# Reading a minibinder interface, side chain by side chain

Our starting design was a 67-residue minibinder, modelled against the enzyme N5-carboxyaminoimidazole ribonucleotide mutase.

The target: MKPLVGVIMGSISDWEYMKKAVEVLKEFGVPHEVKVVSAHRTPELMYEYAKTARERGIEVIIAGAGGSAHLPGMTASMTTLPVIGVPIPTKNLGGVDSLYSIVQMPAGIPVATVAIGNATNAGLLAVRILSIKYPEYAKKLDEYTEKLKEKVAKMNEELQKEVENGI

The starting binder: GRLLDTEFETKDGNIIIIELFYDDDDGDDDDEKEEIIQFLISLMRLFPDDPDAVALLAELIERVLSQ

Structure prediction before any mutation:
């Protein structure tokens, strides 16, 4: 199968967060690829990745980066495909530096940015984008939402029992 | 420096591309090796039903350890 989503990162230290996006893509059965490169080689290796992505069949790119987080913006400047940016938490600023580096792209170069560390929602957003073209993903998203509603209903039921019993 | 450069397709048709260049010029390369090994182990755990992917990732771990 041809990958539809590219999950990219410029450091293996990003993987503990970015794997959550891959887990979502696996759960939904979305063909994907994962690319990790060394931080000092990221511009040269990701330049060609981004430029060729559309012709290779990629429809969405998820890019994670921390600190002075240039990868999502650099990717978005090299392709017109949707780019979802995942700000990675940092020890000194908790990822606020990552977030600002991604969201402060100039007009004309958009990056769809999720919350710091929230690669799960990056994966879900990629599935939502694909669901416009692929009805099977729209159906799976509806099922996912119903399971989430059931989870919440069960949590409320268990909480109510604890309130009644814990008096 | 040393290069870990591989691309493979999982059983499910997903593509894994690894291009890691790590520095062997200082005394702290063992920390980089351990970080790479932990990454490869974590990646193996994403494909538990794919023995060919697991075997390839284990081979990469051995290659890193032997350097």
């Amino acid at each position: 199968m041809k990958p539809l989503v590219g999950v990219i990162m410029g450091s293996i230290s990003d993987w503990e967060y970015m794997k959550k996006a891959v887990e979502v893509l696996k759960e939904f059965g979305v063909p994907h690829e994962v690319k990790v490169v060394s931080a000092h080689r990221t511009p040269e290796l990701m330049y060609e990745y981004a430029k060729t992505a559309r012709e290779r069949g990629i429809e969405v790119i998820i890019a994670g980066a921390g600190g002075s987080a240039h990868l999502p913006g650099m990717t978005a400047s090299m392709t017109t495909l949707p780019v979802i940016g995942v700000p990675i938490p940092t020890k000194n600023l908790g990822g606020v530096d990552s977030l600002y580096s991604i969201v402060q792209m100039p007009a004309g170069i958009p990056v769809a940015t999720v919350a710091i560390g929230n690669a799960t929602n990056a994966g879900l957003l990629a599935v939502r984008i694909l669901s416009i073209k692929y009805p099977e993903y729209a159906k799976k998203l509806d099922e996912y939402t119903e399971k989430l509603k059931e989870k919440v209903a069960k949590m409320n039921e268990e909480l109510q029992k604890e309130v009644e019993n814990g008096i | 420096g040393r290069l870990l450069d591989t691309e493979f397709e999982t059983k499910d048709g997903n593509i894994i591309i690894i291009e890691l260049f790590y520095d062997d010029d200082d005394g702290d390369d063992d920390d980089e090796k351990e970080e790479i090994i932990q990454f490869l182990i974590s990646l193996m755990r994403l494909f538990p039903d794919d023995p060919d992917a697991v075997a390839l990732l284990a081979e990469l771990i051995e290659r890193v350890l032997s350097q």

Every structure and every effect on binding that follows was computed, and none was measured.

Let's begin with how the binder sat. Its second strand ran alongside a strand of the target, with binder I15, I17 and E19 making backbone hydrogen bonds along target H32, V34, V36 and S38. Beside that pairing, the binder's first helix laid E35, I36, F39, L43 and L46 across a surface that included target I12, W15 and V22. Salt bridges joined binder D12 to target K26, and binder E19 to target K35.

Each mutant was made from the best design so far and compared with it. I'll call that design the reference, and at the outset it was the starting binder.

## The paired strand and its surroundings

The first mutant carried I17E, and its interface with the target was predicted to bind worse. Binder I17 had hydrogen-bonded through its backbone to target V34 and V36, while its side chain rested against target K35. You might expect a glutamate to welcome a neighbouring lysine, but the mutant could not be placed reliably on the target. Isoleucine favors an extended strand and can cover the hydrocarbon part of a lysine, and those properties may have been worth more than a possible charge pair.

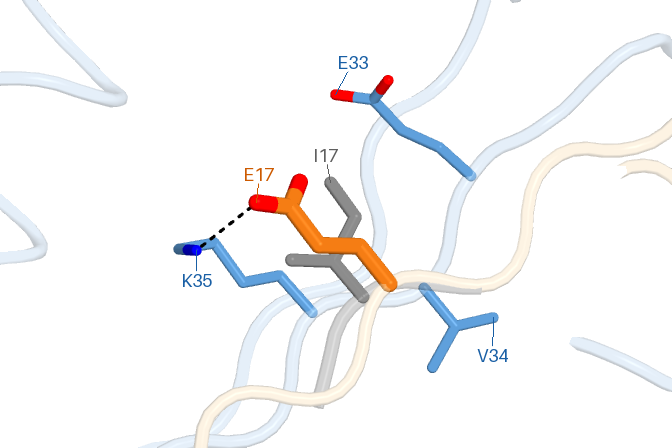
Binder substitution I17E beside target E33, V34 and K35, with the old side chain in gray, the new one in orange and target residues in blue. Throughout, dashed lines are the polar contacts of just the one model drawn; the description keeps to bonds found in a majority of the models.

The short version for I17A, F21M and F47D together: likely much worse binding. In the reference, binder I17 lay against target K35, binder F21 against target H40, and binder F47 against target K26. No trustworthy arrangement emerged for the mutant. Shrinking a strand residue and removing both aromatic rings plausibly sacrificed contact surface, although we cannot apportion the loss.

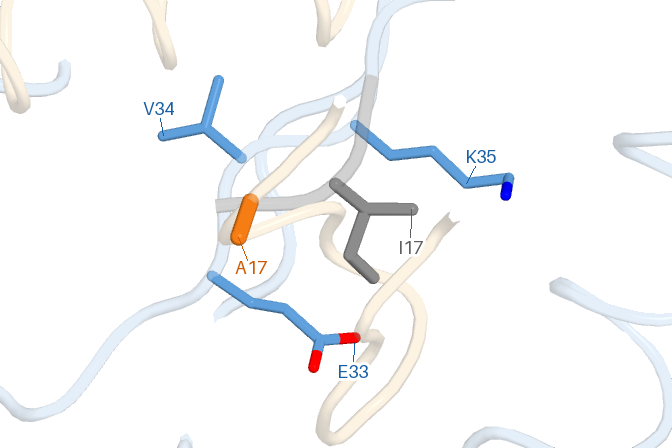
I17A near target E33, V34 and K35, with the mutant laid onto the earlier design's pose.

The L20Q mutant was expected to show weaker binding than the reference. Binder L20 had nestled among target I12, V36 and V37, all hydrophobic. Where the glutamine went was uncertain, since the complex was not dependably modelled. My inference is that a polar amide was a poor trade among side chains that could offer it no hydrogen bonds.

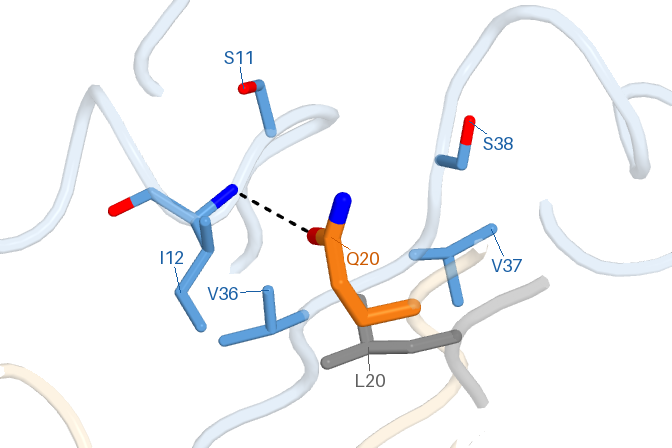
L20Q with target S11, I12, V36, V37 and S38.

In silico, the affinity of the I36V mutant declined relative to the reference. I36, on the binder's helix, had touched target I12. Valine keeps the branching but is a carbon shorter, so it may have fallen short of that partner. Without a reliable placement of the mutant, that remained a guess.

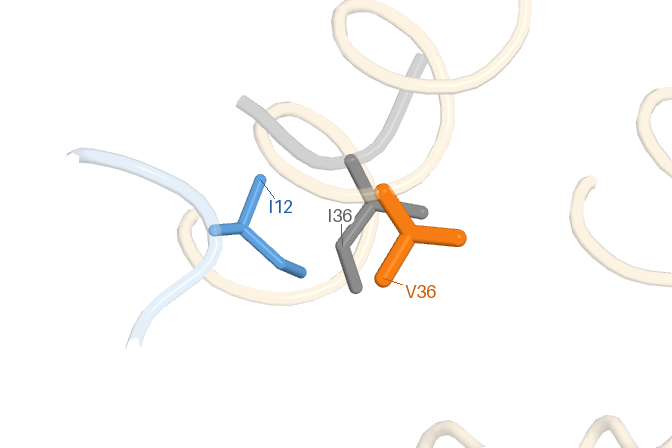
I36V next to target I12.

With N14T, I15F and F39I combined, the interface was predicted to bind less well. At the start of the binder's strand, N14 had hydrogen-bonded to target H32, and binder I15 had leaned on target P3 and E33. On the binder's helix, F39 had spanned target I12, W15 and V36. The mutant's position was unresolved, so the cost could have come from the strand, the helix or both.

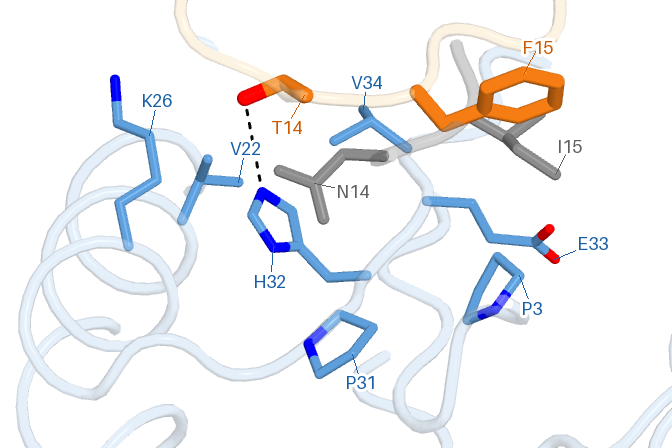
I15F and N14T among target P3, V22, K26 and P31 through V34.

For I16F, the verdict was likely worse binding. Binder I16 had sat against target V34, and the phenylalanine did too. The difference appeared a little way along the strand, where binder N14 lost its hydrogen bond to the backbone of target H32. Perhaps making room for the ring nudged that end of the strand. Notice that a substitution can keep its own partner and still cost a neighbour something.

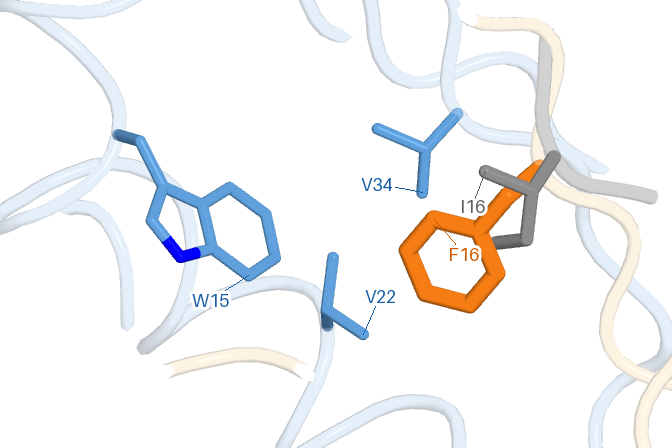
I16F with target W15, V22 and V34.

## Where strand and helix meet the target

The mutant carrying I18K, E35V and I36F was expected to bind far more weakly than the reference. Binder I18 had only grazed target V36, while binder E35 and I36 both met target I12. No convincing complex was obtained. A lysine near hydrophobic surface could have been costly, as could a bulky ring beside target I12, but this mutant did not separate those possibilities.

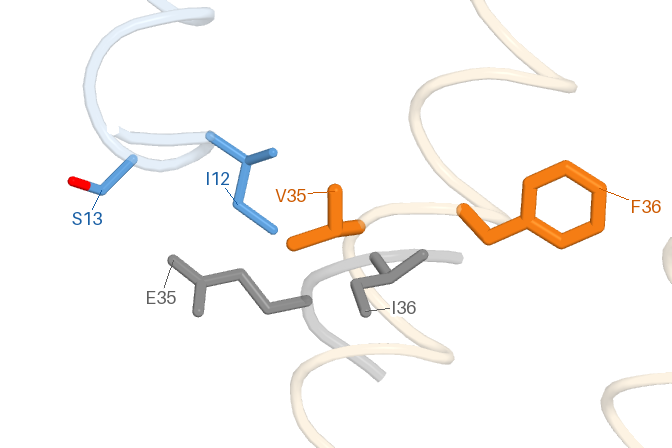
I36F and E35V near target I12 and S13, with the mutant superimposed on the earlier design's pose.

With I15M, I17D and L20M, computed affinity fell far below that of the reference. All three lay on the binder's pairing strand, where the original side chains had covered target P3 and E33, target K35, and the patch around target V36, respectively. The new contacts could not be established. Aspartate is a poor strand former, which makes it a reasonable suspect given I17E, though either methionine might have contributed.

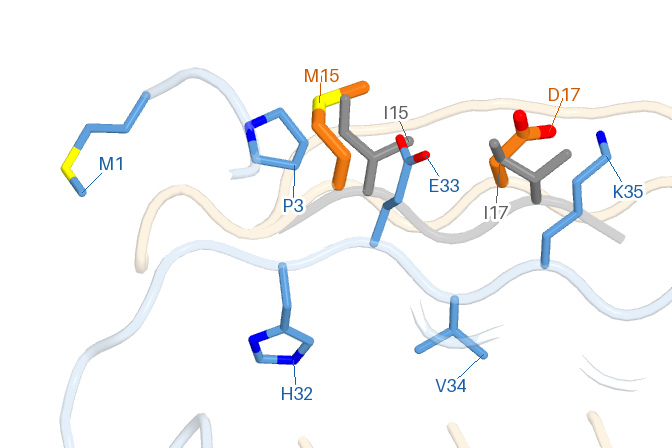
I15M and I17D alongside target M1, P3 and H32 through K35.

For the mutant with L20F, F21Y and L43F, the modelled interface bound much worse. Binder L20 had fitted against target I12, V36 and V37, binder F21 against target H40, and binder L43 against target W15. Every replacement was larger, and the binder found no well-defined seat. Crowding is one plausible reading, because a hydrophobic surface has a shape that added bulk must still match.

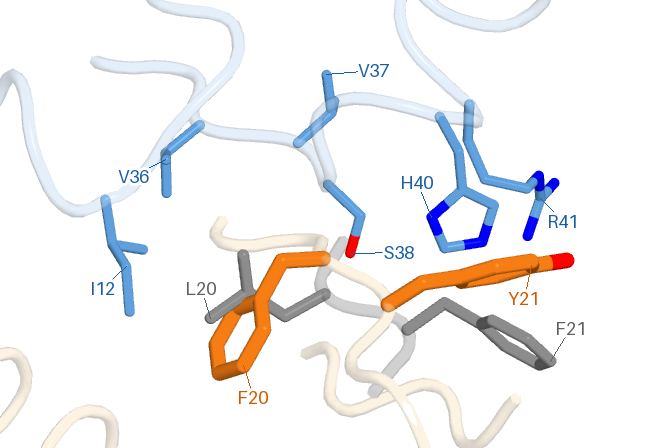
F21Y and L20F near target I12, V36, V37, S38, H40 and R41, with the mutant overlaid on the earlier design's pose.

The short version for L43S: likely a large loss of binding. From the binder's helix, L43 had pressed against the ring system of target W15. Serine is small and polar, and would presumably leave that surface poorly covered. The mutant gave no dependable structure to confirm this, but here the loss could be traced to a single substitution.

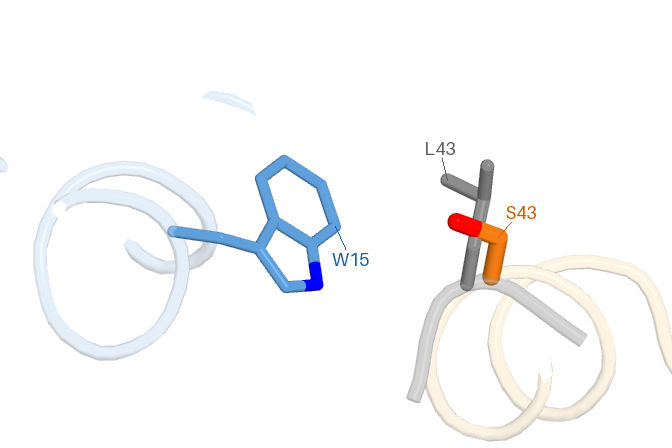
L43S beside target W15.

Combining N14S, E19H and L20P gave a mutant expected to bind far more weakly than the reference. Binder N14 had hydrogen-bonded to target H32. Binder E19 had paired with the backbone of target V36 and S38 and formed a salt bridge to target K35, and binder L20 had filled the adjacent hydrophobic patch. The mutant's placement was uncertain. Proline lacks a backbone amide hydrogen and tends to distort strands, so it may have upset the pairing, but it was never tested alone.

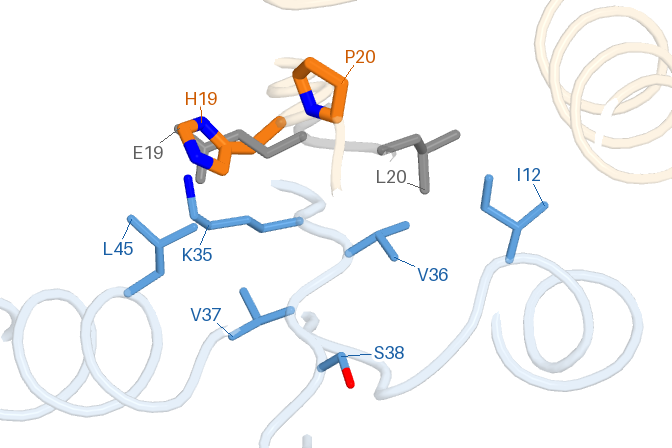
E19H and L20P with target I12, K35 through S38, and L45.

In silico, affinity with D31E, F39M and L46I improved greatly over the reference. Position 31 of the binder's helix made no lasting target contact as either residue. Binder M39 kept the partners of the phenylalanine, target I12, W15 and V36. Binder I46 still met target W15, V22 and E23, and now rested against target K26, where the leucine had made a backbone hydrogen bond. Elsewhere, binder S42 settled against target W15, and binder E19 lost its salt bridge to target K35.

A flexible methionine and a differently branched isoleucine may have let the helix fit more snugly around the tryptophan, although no single substitution could be credited. All three were carried forward, and this mutant became the reference.

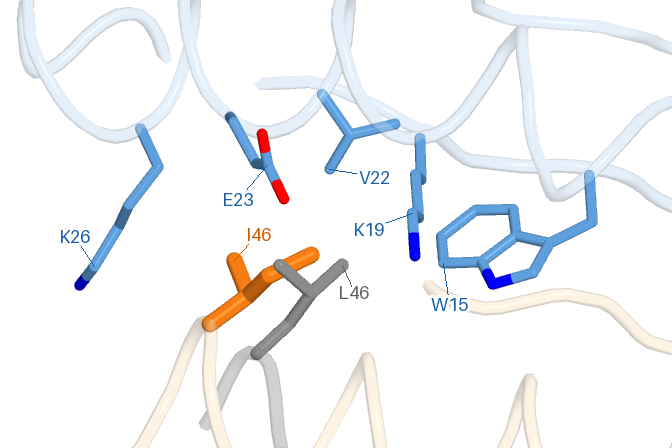
L46I among target W15, K19, V22, E23 and K26.

## Strand side chains and the edge near target H32

When L20Q was made in this new reference, the interface was predicted to bind worse. This time we could inspect the contacts. Binder Q20 stayed against target I12 but gave up target V36 and V37. Binder I36 also lost target I12, and binder F21 lost its backbone hydrogen bond to target S38. Fresh contacts from binder F21 to target S38 and binder E19 to target R41 apparently did not compensate. Both backgrounds thus suggested that this patch was better served by leucine than by a polar residue.

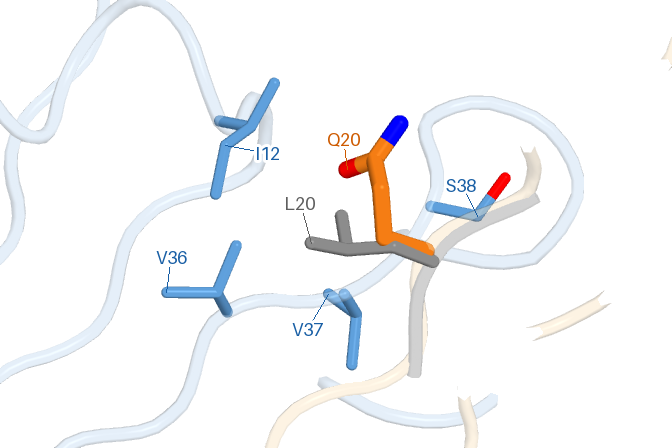
L20Q beside target I12, V36, V37 and S38.

For I15Y, the verdict was likely much worse binding. Yet the binder's tyrosine, like the isoleucine, lay against target P3 and E33 and kept the backbone hydrogen bonds to target H32 and V34. Binder L20 even gained contact with target S38. The contacts did not explain this result.

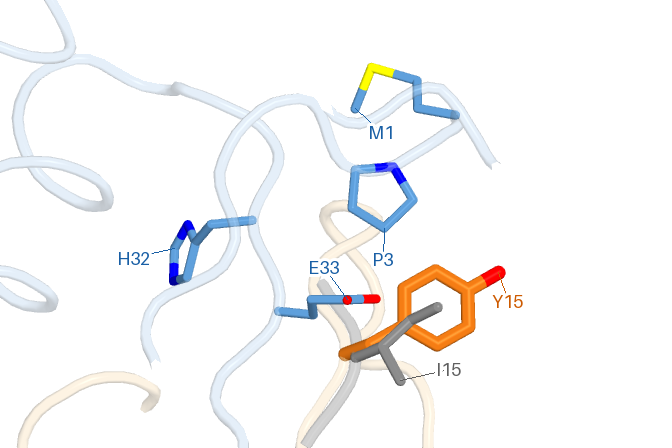
I15Y with target M1, P3, H32 and E33.

The F47Y mutant was expected to show stronger binding than the reference. In the loop after the binder's helix, F47 had been lying against target K26 and H32. Tyrosine preserved those contacts and added a hydrogen bond to target H32, while binder D12 lost its salt bridge to target K26. The natural inference is that the hydroxyl supplied a useful polar interaction without sacrificing the fit of the ring. F47Y was carried forward into the reference.

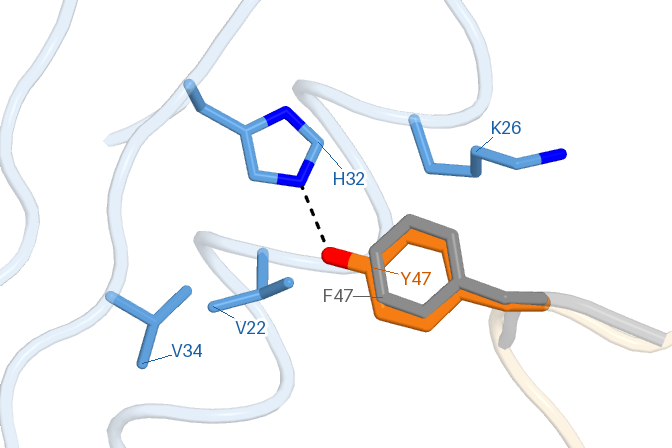
F47Y among target V22, K26, H32 and V34.

The computed affinity of the I15T mutant was on par with the reference. Binder T15 retained the backbone hydrogen bonds to target H32 and V34 and the contact with target E33, but no longer reached target P3. The salt bridge between binder D12 and target K26 returned. Threonine, like isoleucine, branches at its beta carbon and suits a strand, which may be why it was tolerated where tyrosine was not. With no clear gain, the reference kept its isoleucine.

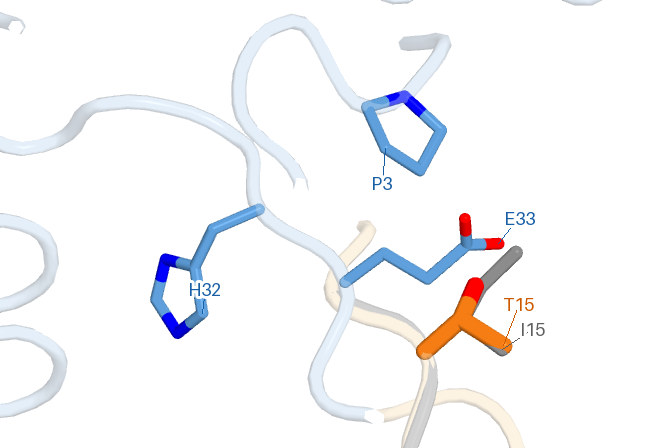
I15T next to target P3, H32 and E33.

For the mutant with I15R, I18T and I46Y, the interface was predicted to bind far worse. Binder I15 had helped pair the strands, binder I18 had made only glancing contact with target V36, and binder I46 had sat among target W15, V22, E23 and K26. The mutant could not be positioned with any certainty. Tyrosine may have been too large for that helix site, or arginine unsuited to the strand, and a cost from the threonine could not be excluded.

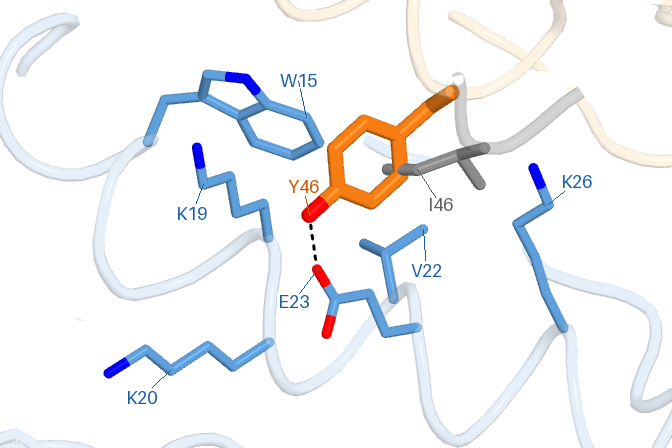
I46Y with target W15, K19, K20, V22, E23 and K26.

## The interface as a whole

The best design overall carried D31E, F39M, L46I and F47Y. It was predicted to bind far better than the start, and its interface was modelled with confidence.

Its sequence: GRLLDTEFETKDGNIIIIELFYDDDDGDDDEEKEEIIQMLISLMRIYPDDPDAVALLAELIERVLSQ

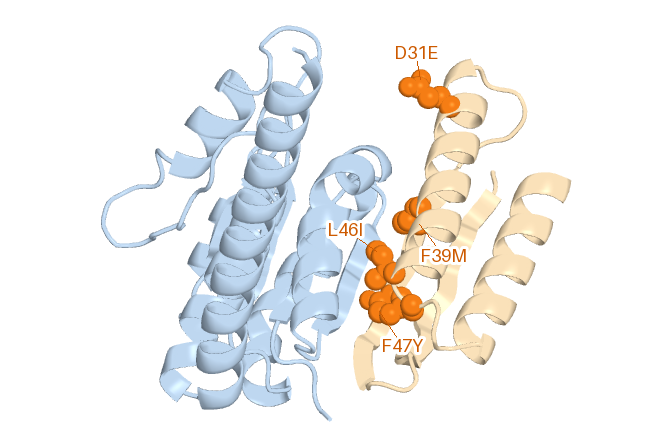
The whole final complex, with the target in pale blue, the binder in pale orange and the side chains that differ from the start as orange spheres.

So what did this target want from a binder? The predictions favored a strand paired along target H32 through S38, with beta-branched side chains near its start: isoleucine or threonine at binder position 15, and isoleucine at 16 and 17. They favored leucine at binder position 20, against target I12, V36 and V37.

On the binder's helix, they favored I36 against target I12, L43 against target W15, and the combination containing M39 and I46 around that same tryptophan. In the following loop, they preferred binder Y47, whose ring and hydroxyl suited target K26 and H32. The original salt bridges seemed more negotiable, since each predicted improvement came with the loss of one.

As for what to avoid, the predictions went against aromatic rings at binder positions 15 and 16, an acidic residue at 17, polar residues at 20 and 43, and a shorter side chain at 36. Proline in the strand and extra aromatic bulk on the helix also looked risky, though that evidence came only from combined substitutions.